Design review of a minibinder against a grass DUF1771 protein

A tyrosine stood midway along a row of aromatic residues on one helix of the target, with a tryptophan two turns before it and a phenylalanine two turns after. The target was a DUF1771 domain-containing protein from the grasses (Poaceae), and the sequence used may be a single domain of it.

Target sequence: MMFITIIYVFWVHVEPVVRDEDDYQNYRKAAKQHWDMMKQYYGKAVDAFREGNKKEAEYLMTEGKNYYRMARLSDEKSAAEITKSKQESKNELCLDLRSQDAANVANLLRLHLRQLANIPSFENLRVIIGVDDGTFKMGQRRRKVEKFLEKKSVEWTEDEANPGTILIPINQVKDQ

The binder was a 63-residue miniprotein with two main helices.

Starting design: MIDFDDDDDFREWLIDLMKRAKKIIRKIKNSDSDGSPDDSPRKRELLKLIIPLLEALQEMLLD

The two are predicted to dock like this:
Amino acid sequence: MMFITIIYVFWVHVEPVVRDEDDYQNYRKAAKQHWDMMKQYYGKAVDAFREGNKKEAEYLMTEGKNYYRMARLSDEKSAAEITKSKQESKNELCLDLRSQDAANVANLLRLHLRQLANIPSFENLRVIIGVDDGTFKMGQRRRKVEKFLEKKSVEWTEDEANPGTILIPINQVKDQ
Amino acid sequence: MIDFDDDDDFREWLIDLMKRAKKIIRKIKNSDSDGSPDDSPRKRELLKLIIPLLEALQEMLLD
């Protein structure tokens, strides 16, 4: 009697093991939310200017600036979480740029490479850019990634098994 | 604003918003040429608000 009940209670209370990346991914999600909120508030601010509603426009601008600051901070905090990783089997971090604005790509790359250079266990940064479909929008994200890496004299390779993904060896960016 | 997922919509959004703000600024400046006695203080106050917005949007593109 008691044995079945104990097993059931234990089974129900056993949750999936949370990986070290959960805090990193939480900041990535928060950053996206803050970037989206900033866009909404600045868009509404322009509409309020057009309607002549000056006090509303000023309020909406202030909120847009607050969310911009929070978005940038969340990007910085996500990079800082990399140094708190305790998962010893991990030699690679995955940065997904598919949901990122092209204007923020260089800053995200800089933050991640700087942090990873200080962690001996990481060998590569895996960057998901997305599959090149020939559109201007996709080409622009890829070009910004390549331009940043060229400017920093950082080599990369294509991941043949995962189209639209590159690998950046970290040994190139260690602070000597 | 329809879809922000998986493309370079932020730059397009910024450019579109800057164009809309510039259009408002131009409209305010053109009404200055009418010479109305009450228009100048209101127009200056509107410019004081919308120009910092345009500057903030431009700064995001440079960053």
């Amino acid at each position: 009697m008691m044995f079945i009940t104990i097993i059931y209670v234990f089974w129900v209370h056993v949750e999936p093991v949370v990986r070290d990346e959960d805090d990193y991914q939480n900041y990535r999600k928060a950053a996206k939310q803050h970037w989206d909120m900033m866009k909404q508030y600045y868009g509404k601010a322009v509409d309020a200017f057009r309607e002549g509603n000056k006090k509303e426009a000023e309020y909406l601008m202030t909120e847009g600036k607050n969310y911009y600051r929070m978005a940038r901070l969340s990007d910085e905090k996500s990079a800082a979480e990399i140094t708190k990783s305790k998962q010893e089997s991990k030699n690679e971090l995955c940065l997904d740029l598919r949901s990122q604005d092209a204007a923020n790509v260089a800053n995200l790359l800089r933050l991640h490479l700087r942090q990873l250079a200080n962690i001996p266990s990481f060998e590569n940064l895996r960057v998901i850019i997305g599959v090149d479909d020939g559109t201007f929008k996709m080409g622009q994200r890829r070009r910004k990634v390549e331009k940043f890496l060229e400017k920093k004299s950082v080599e990369w390779t294509e991941d043949e098994a995962n189209p639209g993904t590159i690998l950046i060896p970290i040994n190139q960016v260690k602070d000597q | 604003m329809i879809d922000f997922d998986d493309d370079d919509d932020f730059r397009e959004w910024l450019i579109d918003l800057m164009k809309r703000a510039k259009k408002i600024i131009r409209k305010i400046k053109n009404s200055d040429s009418d010479g109305s006695p009450d228009d100048s203080p209101r127009k200056r106050e509107l410019l004081k608000l919308i120009i910092p917005l345009l500057e903030a949007l431009q700064e995001m593109l440079l960053d």

All structures and binding changes here came from computational prediction, and none was measured in a lab. Each mutant was made from the best design up to that point, called the baseline, and compared with it. Swaps always refer to binder residues. The starting design had no reliable modelled position on the target.

1. R20K, in the binder's first helix, made predicted binding weaker. Lysine kept the positive charge but gave up arginine's broad, hydrogen-bonding guanidinium group. Neither design docked convincingly, so no particular contact could be blamed. The starting design remained the baseline.

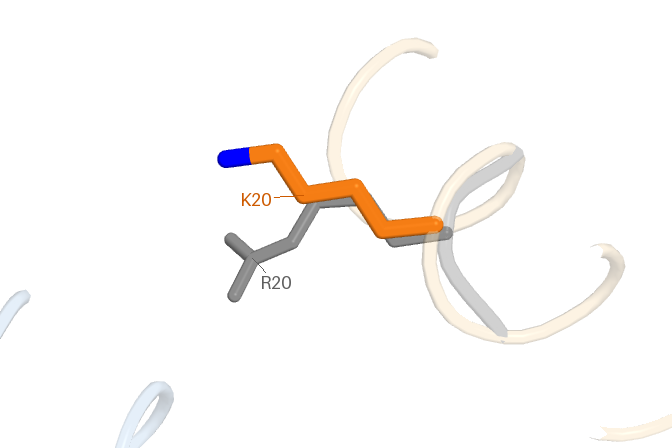
R20K with the old binder laid onto the new pose, the old side chain gray and the new one orange; target residues, blue in these close-ups, were too distant to draw. Throughout, dashed lines are the polar contacts of just the one model drawn; the description keeps to bonds found in a majority of the models.

2. With D6E and W13F, the mutant scored below the baseline and was dropped. One swap lengthened an acidic side chain in the N-terminal loop, and the other shrank an aromatic ring in the first helix. The binder's placement stayed uncertain, and the two effects could not be separated.

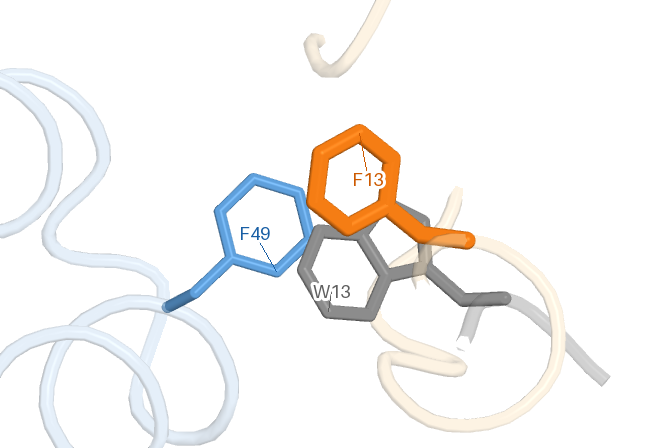
W13F beside the target's F49, with the old binder laid onto the new pose.

3. E12D and L49F together reduced predicted binding, and neither was kept. Aspartate generally suits a helix less well than glutamate, while phenylalanine put a rigid ring in place of a leucine in the second helix. There was no trustworthy interface in which to check either explanation.

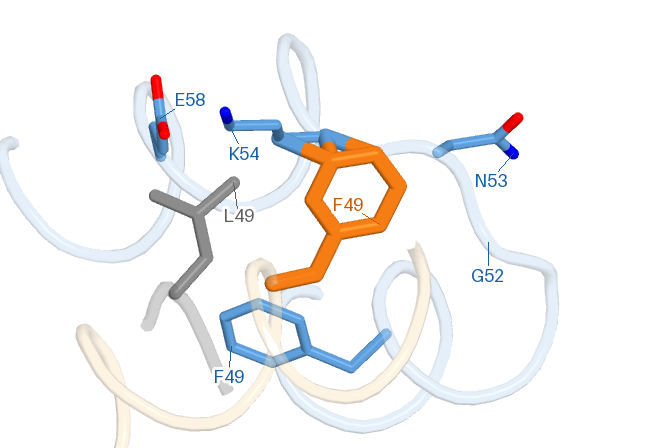
L49F with the target's F49, G52, N53, K54 and E58.

4. The modelled interaction got weaker with L17E. This swap placed a negative charge at a hydrophobic position in the first helix, which would be costly if the side chain had to be buried. That was only an inference, since neither design had a settled pose. Leucine was retained.

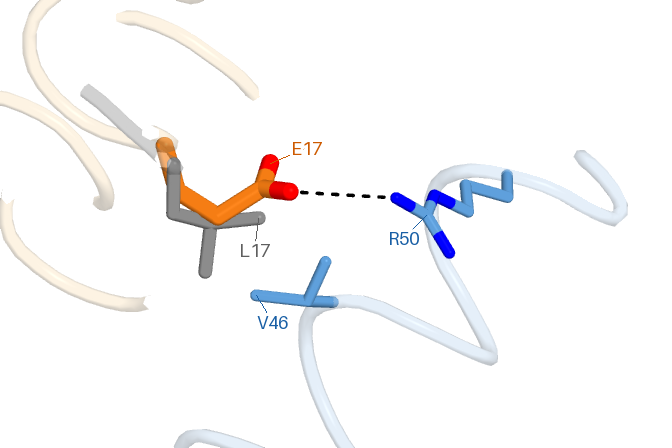
L17E near the target's V46 and R50, with the old binder laid onto the new pose.

5. E12F combined with I24Q was expected to hurt binding. The pair rearranged the first helix's hydrophobic pattern, turning an acidic position aromatic and an aliphatic one polar. No credible docking emerged to show which mattered, and the baseline stood.

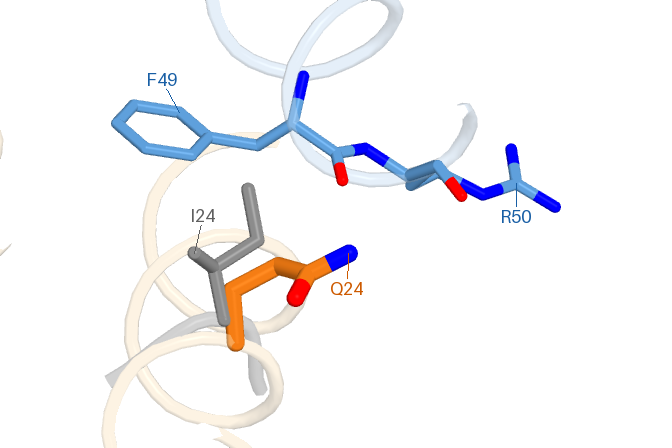
I24Q near the target's F49 and R50, with the old binder laid onto the new pose.

6. For F10H with L53V, predicted binding was weaker. Both swaps removed hydrophobic surface, through a more polar ring in the first helix and a shorter side chain in the second. With the complex still poorly defined, the loss could not be assigned to either, and both were discarded.

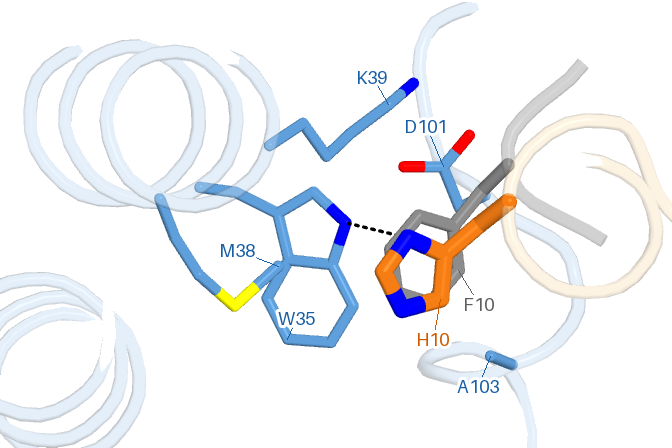
F10H with the target's W35, M38, K39, D101 and A103.

7. The mutant carrying D9N and R20H scored below the baseline. It lost a negative charge and most of a positive one from the first helix, leaving fewer opportunities for salt bridges. Its pose was too doubtful to show whether that was the cause, and it was set aside.

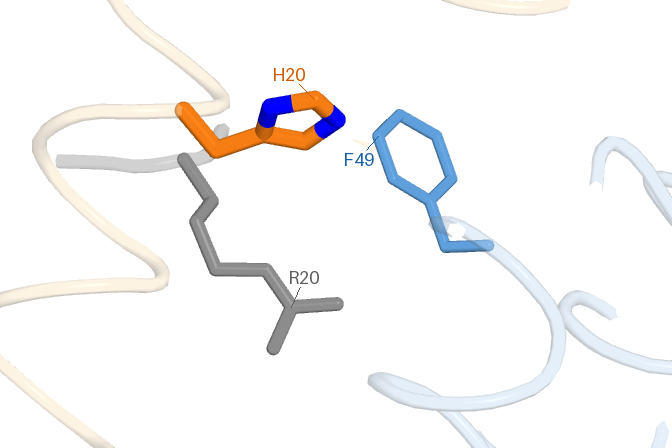
R20H near the target's F49, with the old binder laid onto the new pose.

8. D7E and D8A reduced predicted binding. They altered the run of aspartates just before the first helix, extending one acidic side chain and removing another. The model again found no dependable placement, so contacts offered no explanation. The starting design was kept.

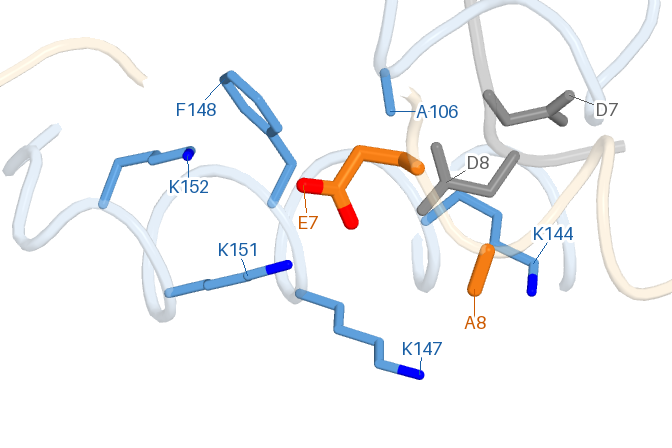
D7E and D8A with the target's A106, K144, K147, F148, K151 and K152, the old binder laid onto the new pose.

9. With E12V and L17F, the modelled interaction got weaker. Both made the first helix more hydrophobic, although branched valine is a poor helix former and phenylalanine needs more room than leucine. The added hydrophobic surface did not settle the pose, and neither swap went forward.

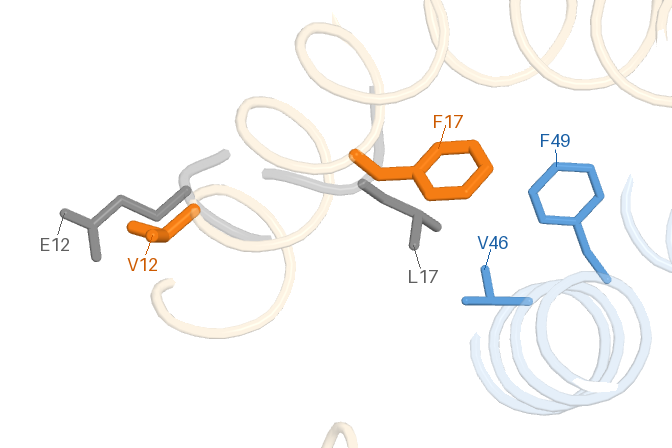
L17F and E12V near the target's V46 and F49, with the old binder laid onto the new pose.

10. P52A made predicted binding much stronger, and this mutant became the baseline. The binder now had a well-defined pose, yet A52 only grazed the target's M61, so the gain probably came through the backbone. Proline lacks the amide hydrogen needed for a helical hydrogen bond and tends to kink a helix, whereas alanine favors a regular one. A more regular second helix plausibly let other side chains line up with the target. In this pose, the binder's F10 lay against the target's W35 and M38, its L17 against Y42 and V46, and its M60 against Y42 and Y68.

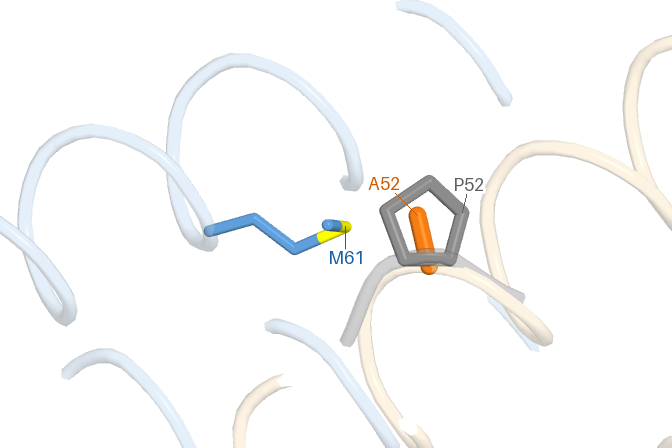
P52A beside the target's M61, with the old binder laid onto the new pose.

11. F4W with L17Y scored far below the baseline. The binder's F4, in the N-terminal loop, had made no consistent contact, while its L17 had nestled against the target's Y42 and V46. After the swaps, the pose was no longer reliable. A large, hydroxyl-bearing ring may have fitted poorly where leucine had sat, but the tryptophan could also have contributed. Both swaps were rejected.

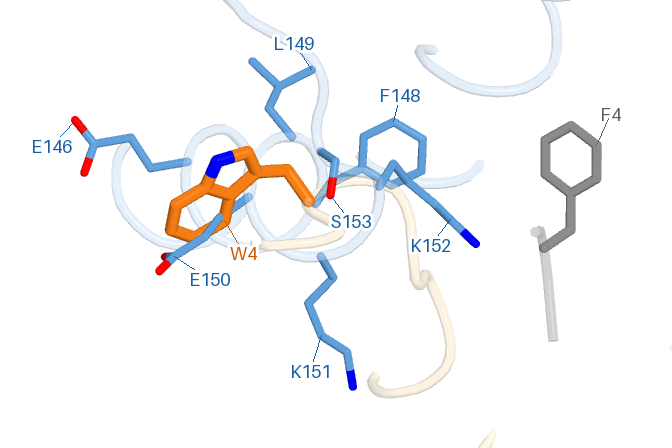
F4W with target residues including F148, L149, K151 and K152, the mutant laid onto the earlier design's pose.

12. M60V left predicted binding essentially unchanged. Near the end of the second helix, methionine had touched the target's Y42 and Y68; the shorter valine touched M38 and Y68 as the binder shifted. The binder's A52 settled against the target's M61 and its E59 against Y68, while its W13 left Y42. These gains and losses appeared to cancel, and the baseline kept its methionine.

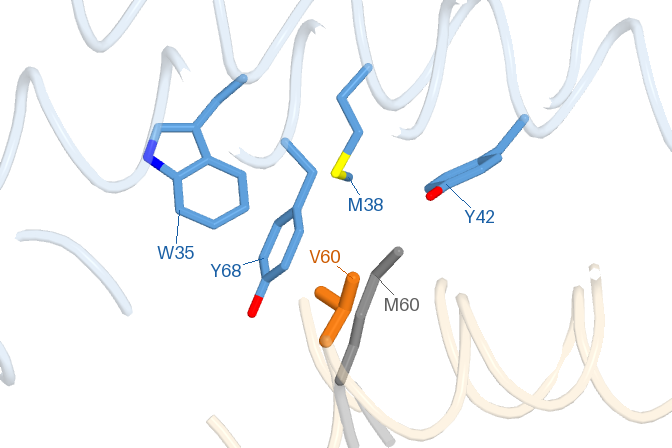
M60V with the target's W35, M38, Y42 and Y68.

13. When F10L accompanied M60V, predicted binding improved, and both swaps entered the baseline. Position 10 went from contacting the target's W35 and M38 to contacting W35 and K39. V60 gave up methionine's contact with the target's Y42, kept Y68, and reached W35 and M38. In the shifted pose, the binder's M1 met the target's D175, its F4 met L113 and its A56 met Y42, while its W13 lost Y42. Because M60V alone had been neutral, F10L appeared to make the difference, although it was never tested without valine. Two compact aliphatic side chains may have shared the surface around the target's W35 more comfortably than the larger pair.

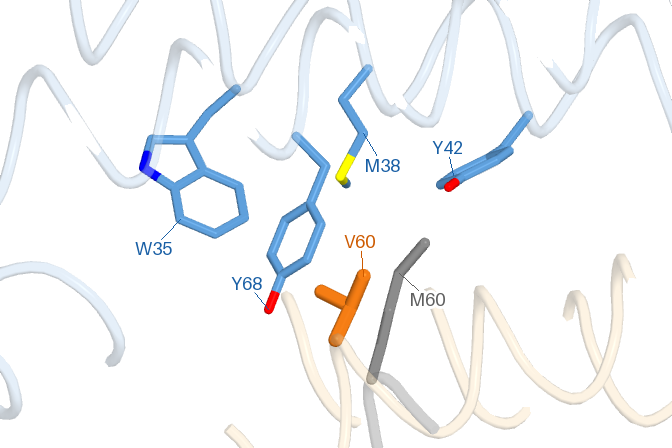
M60V in the double mutant, with the target's W35, M38, Y42 and Y68.

14. A21L and I50A scored about level with the baseline and were not adopted. In the first helix, leucine turned alanine's marginal contact with the target's V46 into a fuller one. In the second, alanine still reached the target's F49, as isoleucine had. The binder's L53 gained the target's A45, but its M1, R20 and E45 lost their packing against D175, V46 and K54, respectively. Moving bulk from one helix to the other seemed simply to redistribute contacts.

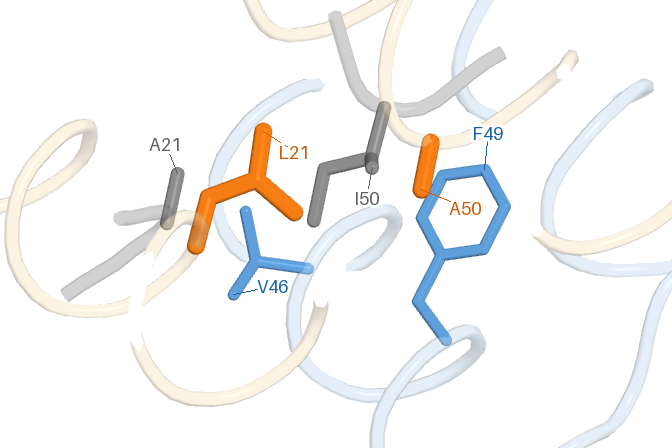
A21L and I50A with the target's V46 and F49.

15. L53Y was expected to hurt binding severely. Leucine had projected from the second helix into a hydrophobic patch formed by the target's Y42, F49 and M61. With tyrosine, the binder could no longer be placed with confidence. The patch probably had little room for a long ring with a polar tip. The smaller valine had also been part of a weaker mutant, though alongside another swap and without a defined pose. L53 stayed.

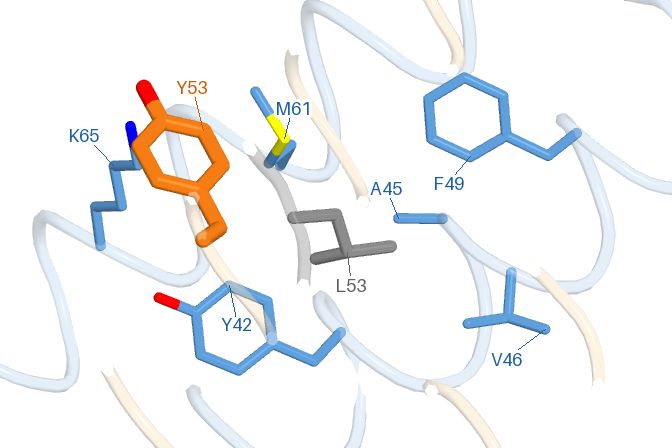
L53Y among the target's Y42, A45, V46, F49, M61 and K65, with the mutant laid onto the earlier design's pose.

16. Predicted binding was about the same with M1S and E59D. The terminal methionine had rested on the target's D175, where serine made no lasting contact. In the second helix, glutamate had lain against the target's Y68, which the shorter aspartate only brushed. Loosening both at little cost suggested that these contacts were peripheral. The baseline was left as it was.

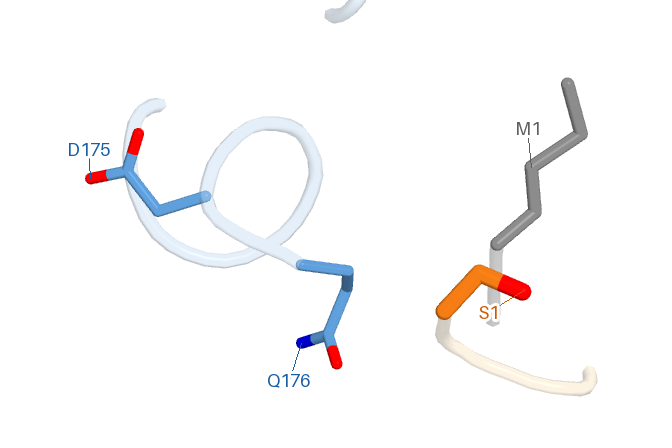
M1S with the target's D175 and Q176.

17. The modelled interaction got much weaker with L10H, and leucine was kept. It had packed against the target's W35 and K39, whereas histidine lay against D101 in a shifted pose. The binder's N-terminal loop also lost contacts, with M1 leaving the target's D175 and F4 leaving R110 and L113. A polar ring seemed a poor partner for the tryptophan surface, consistent with the earlier F10H mutant and with both phenylalanine and leucine having made contact there.

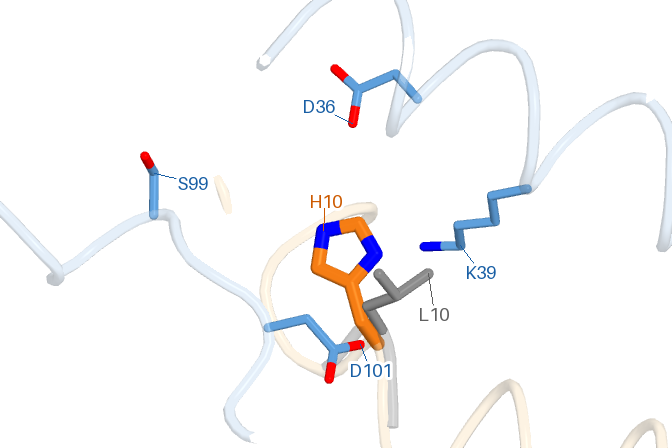
L10H with the target's D36, K39, S99 and D101, the old binder laid onto the new pose.

18. L17K sharply reduced predicted binding and was rejected. Leucine had covered the target's Y42, G43 and V46, where glycine's lack of a side chain allowed a close approach. With lysine, no reliable pose remained, plausibly because its charge would be buried against a nonpolar surface. Mutants with glutamate, phenylalanine or tyrosine here had also fared worse, the aromatic ones with a second swap. Together they suggested a preference for an uncharged side chain of leucine's size and shape.

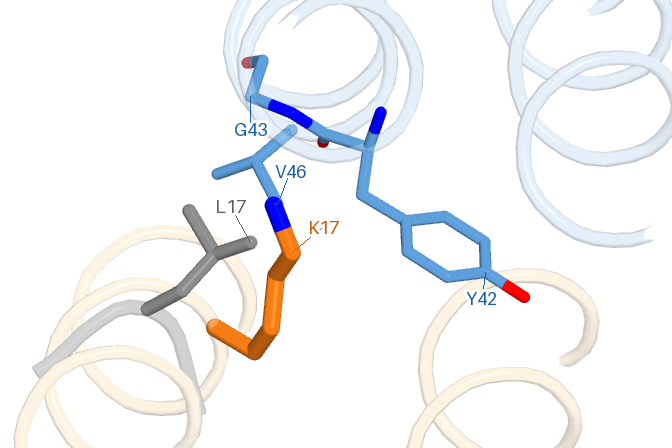
L17K with the target's Y42, G43 and V46, the mutant laid onto the earlier design's pose.

The best design overall came from mutant 13 and carried F10L, P52A and M60V. Its predicted binding was far stronger than that of the start, and its interface was modelled with confidence.

Final design: MIDFDDDDDLREWLIDLMKRAKKIIRKIKNSDSDGSPDDSPRKRELLKLIIALLEALQEVLLD

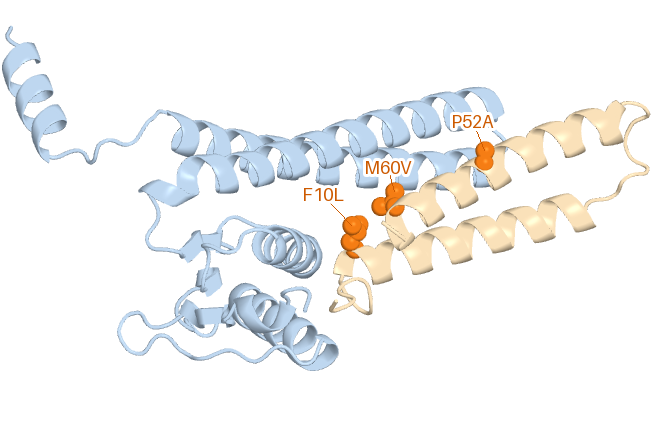
The whole final complex, with the target pale blue, the binder pale orange and the side chains that differ from the start as orange spheres.

The predictions favored two regular helices laid along the target's aromatic row of W35, Y42 and F49. The best-supported binder positions were three leucines: L10 against the target's W35 and K39, L17 over Y42, G43 and V46, and L53 among Y42, F49 and M61. Other nonpolar binder residues extended this face, with I24, L46, L49 and I50 around the target's F49, and A56 and L57 on its Y42. Position 60 accepted methionine or valine beside the target's Y68, with valine present in the best combination.

Around that core, the model paired opposite charges. The binder's D5, D9, E45 and D63 formed salt bridges with the target's R114, K144, K54 and R72, respectively. Its R20 paired with the target's D47, though it also sat near the like-charged R50. The binder's N-terminal loop added packing, with I2 by the target's K152 and V154 and F4 by L113 and V173. None of these outer contacts was tested alone in a well-defined pose, so they were less certain guides.

Above all, the predictions favored alanine over proline at binder position 52 and medium-sized aliphatic side chains at 10, 17 and 53. They argued against histidine at 10, either charge at 17 and tyrosine at 53, and more tentatively against an aromatic ring at 17.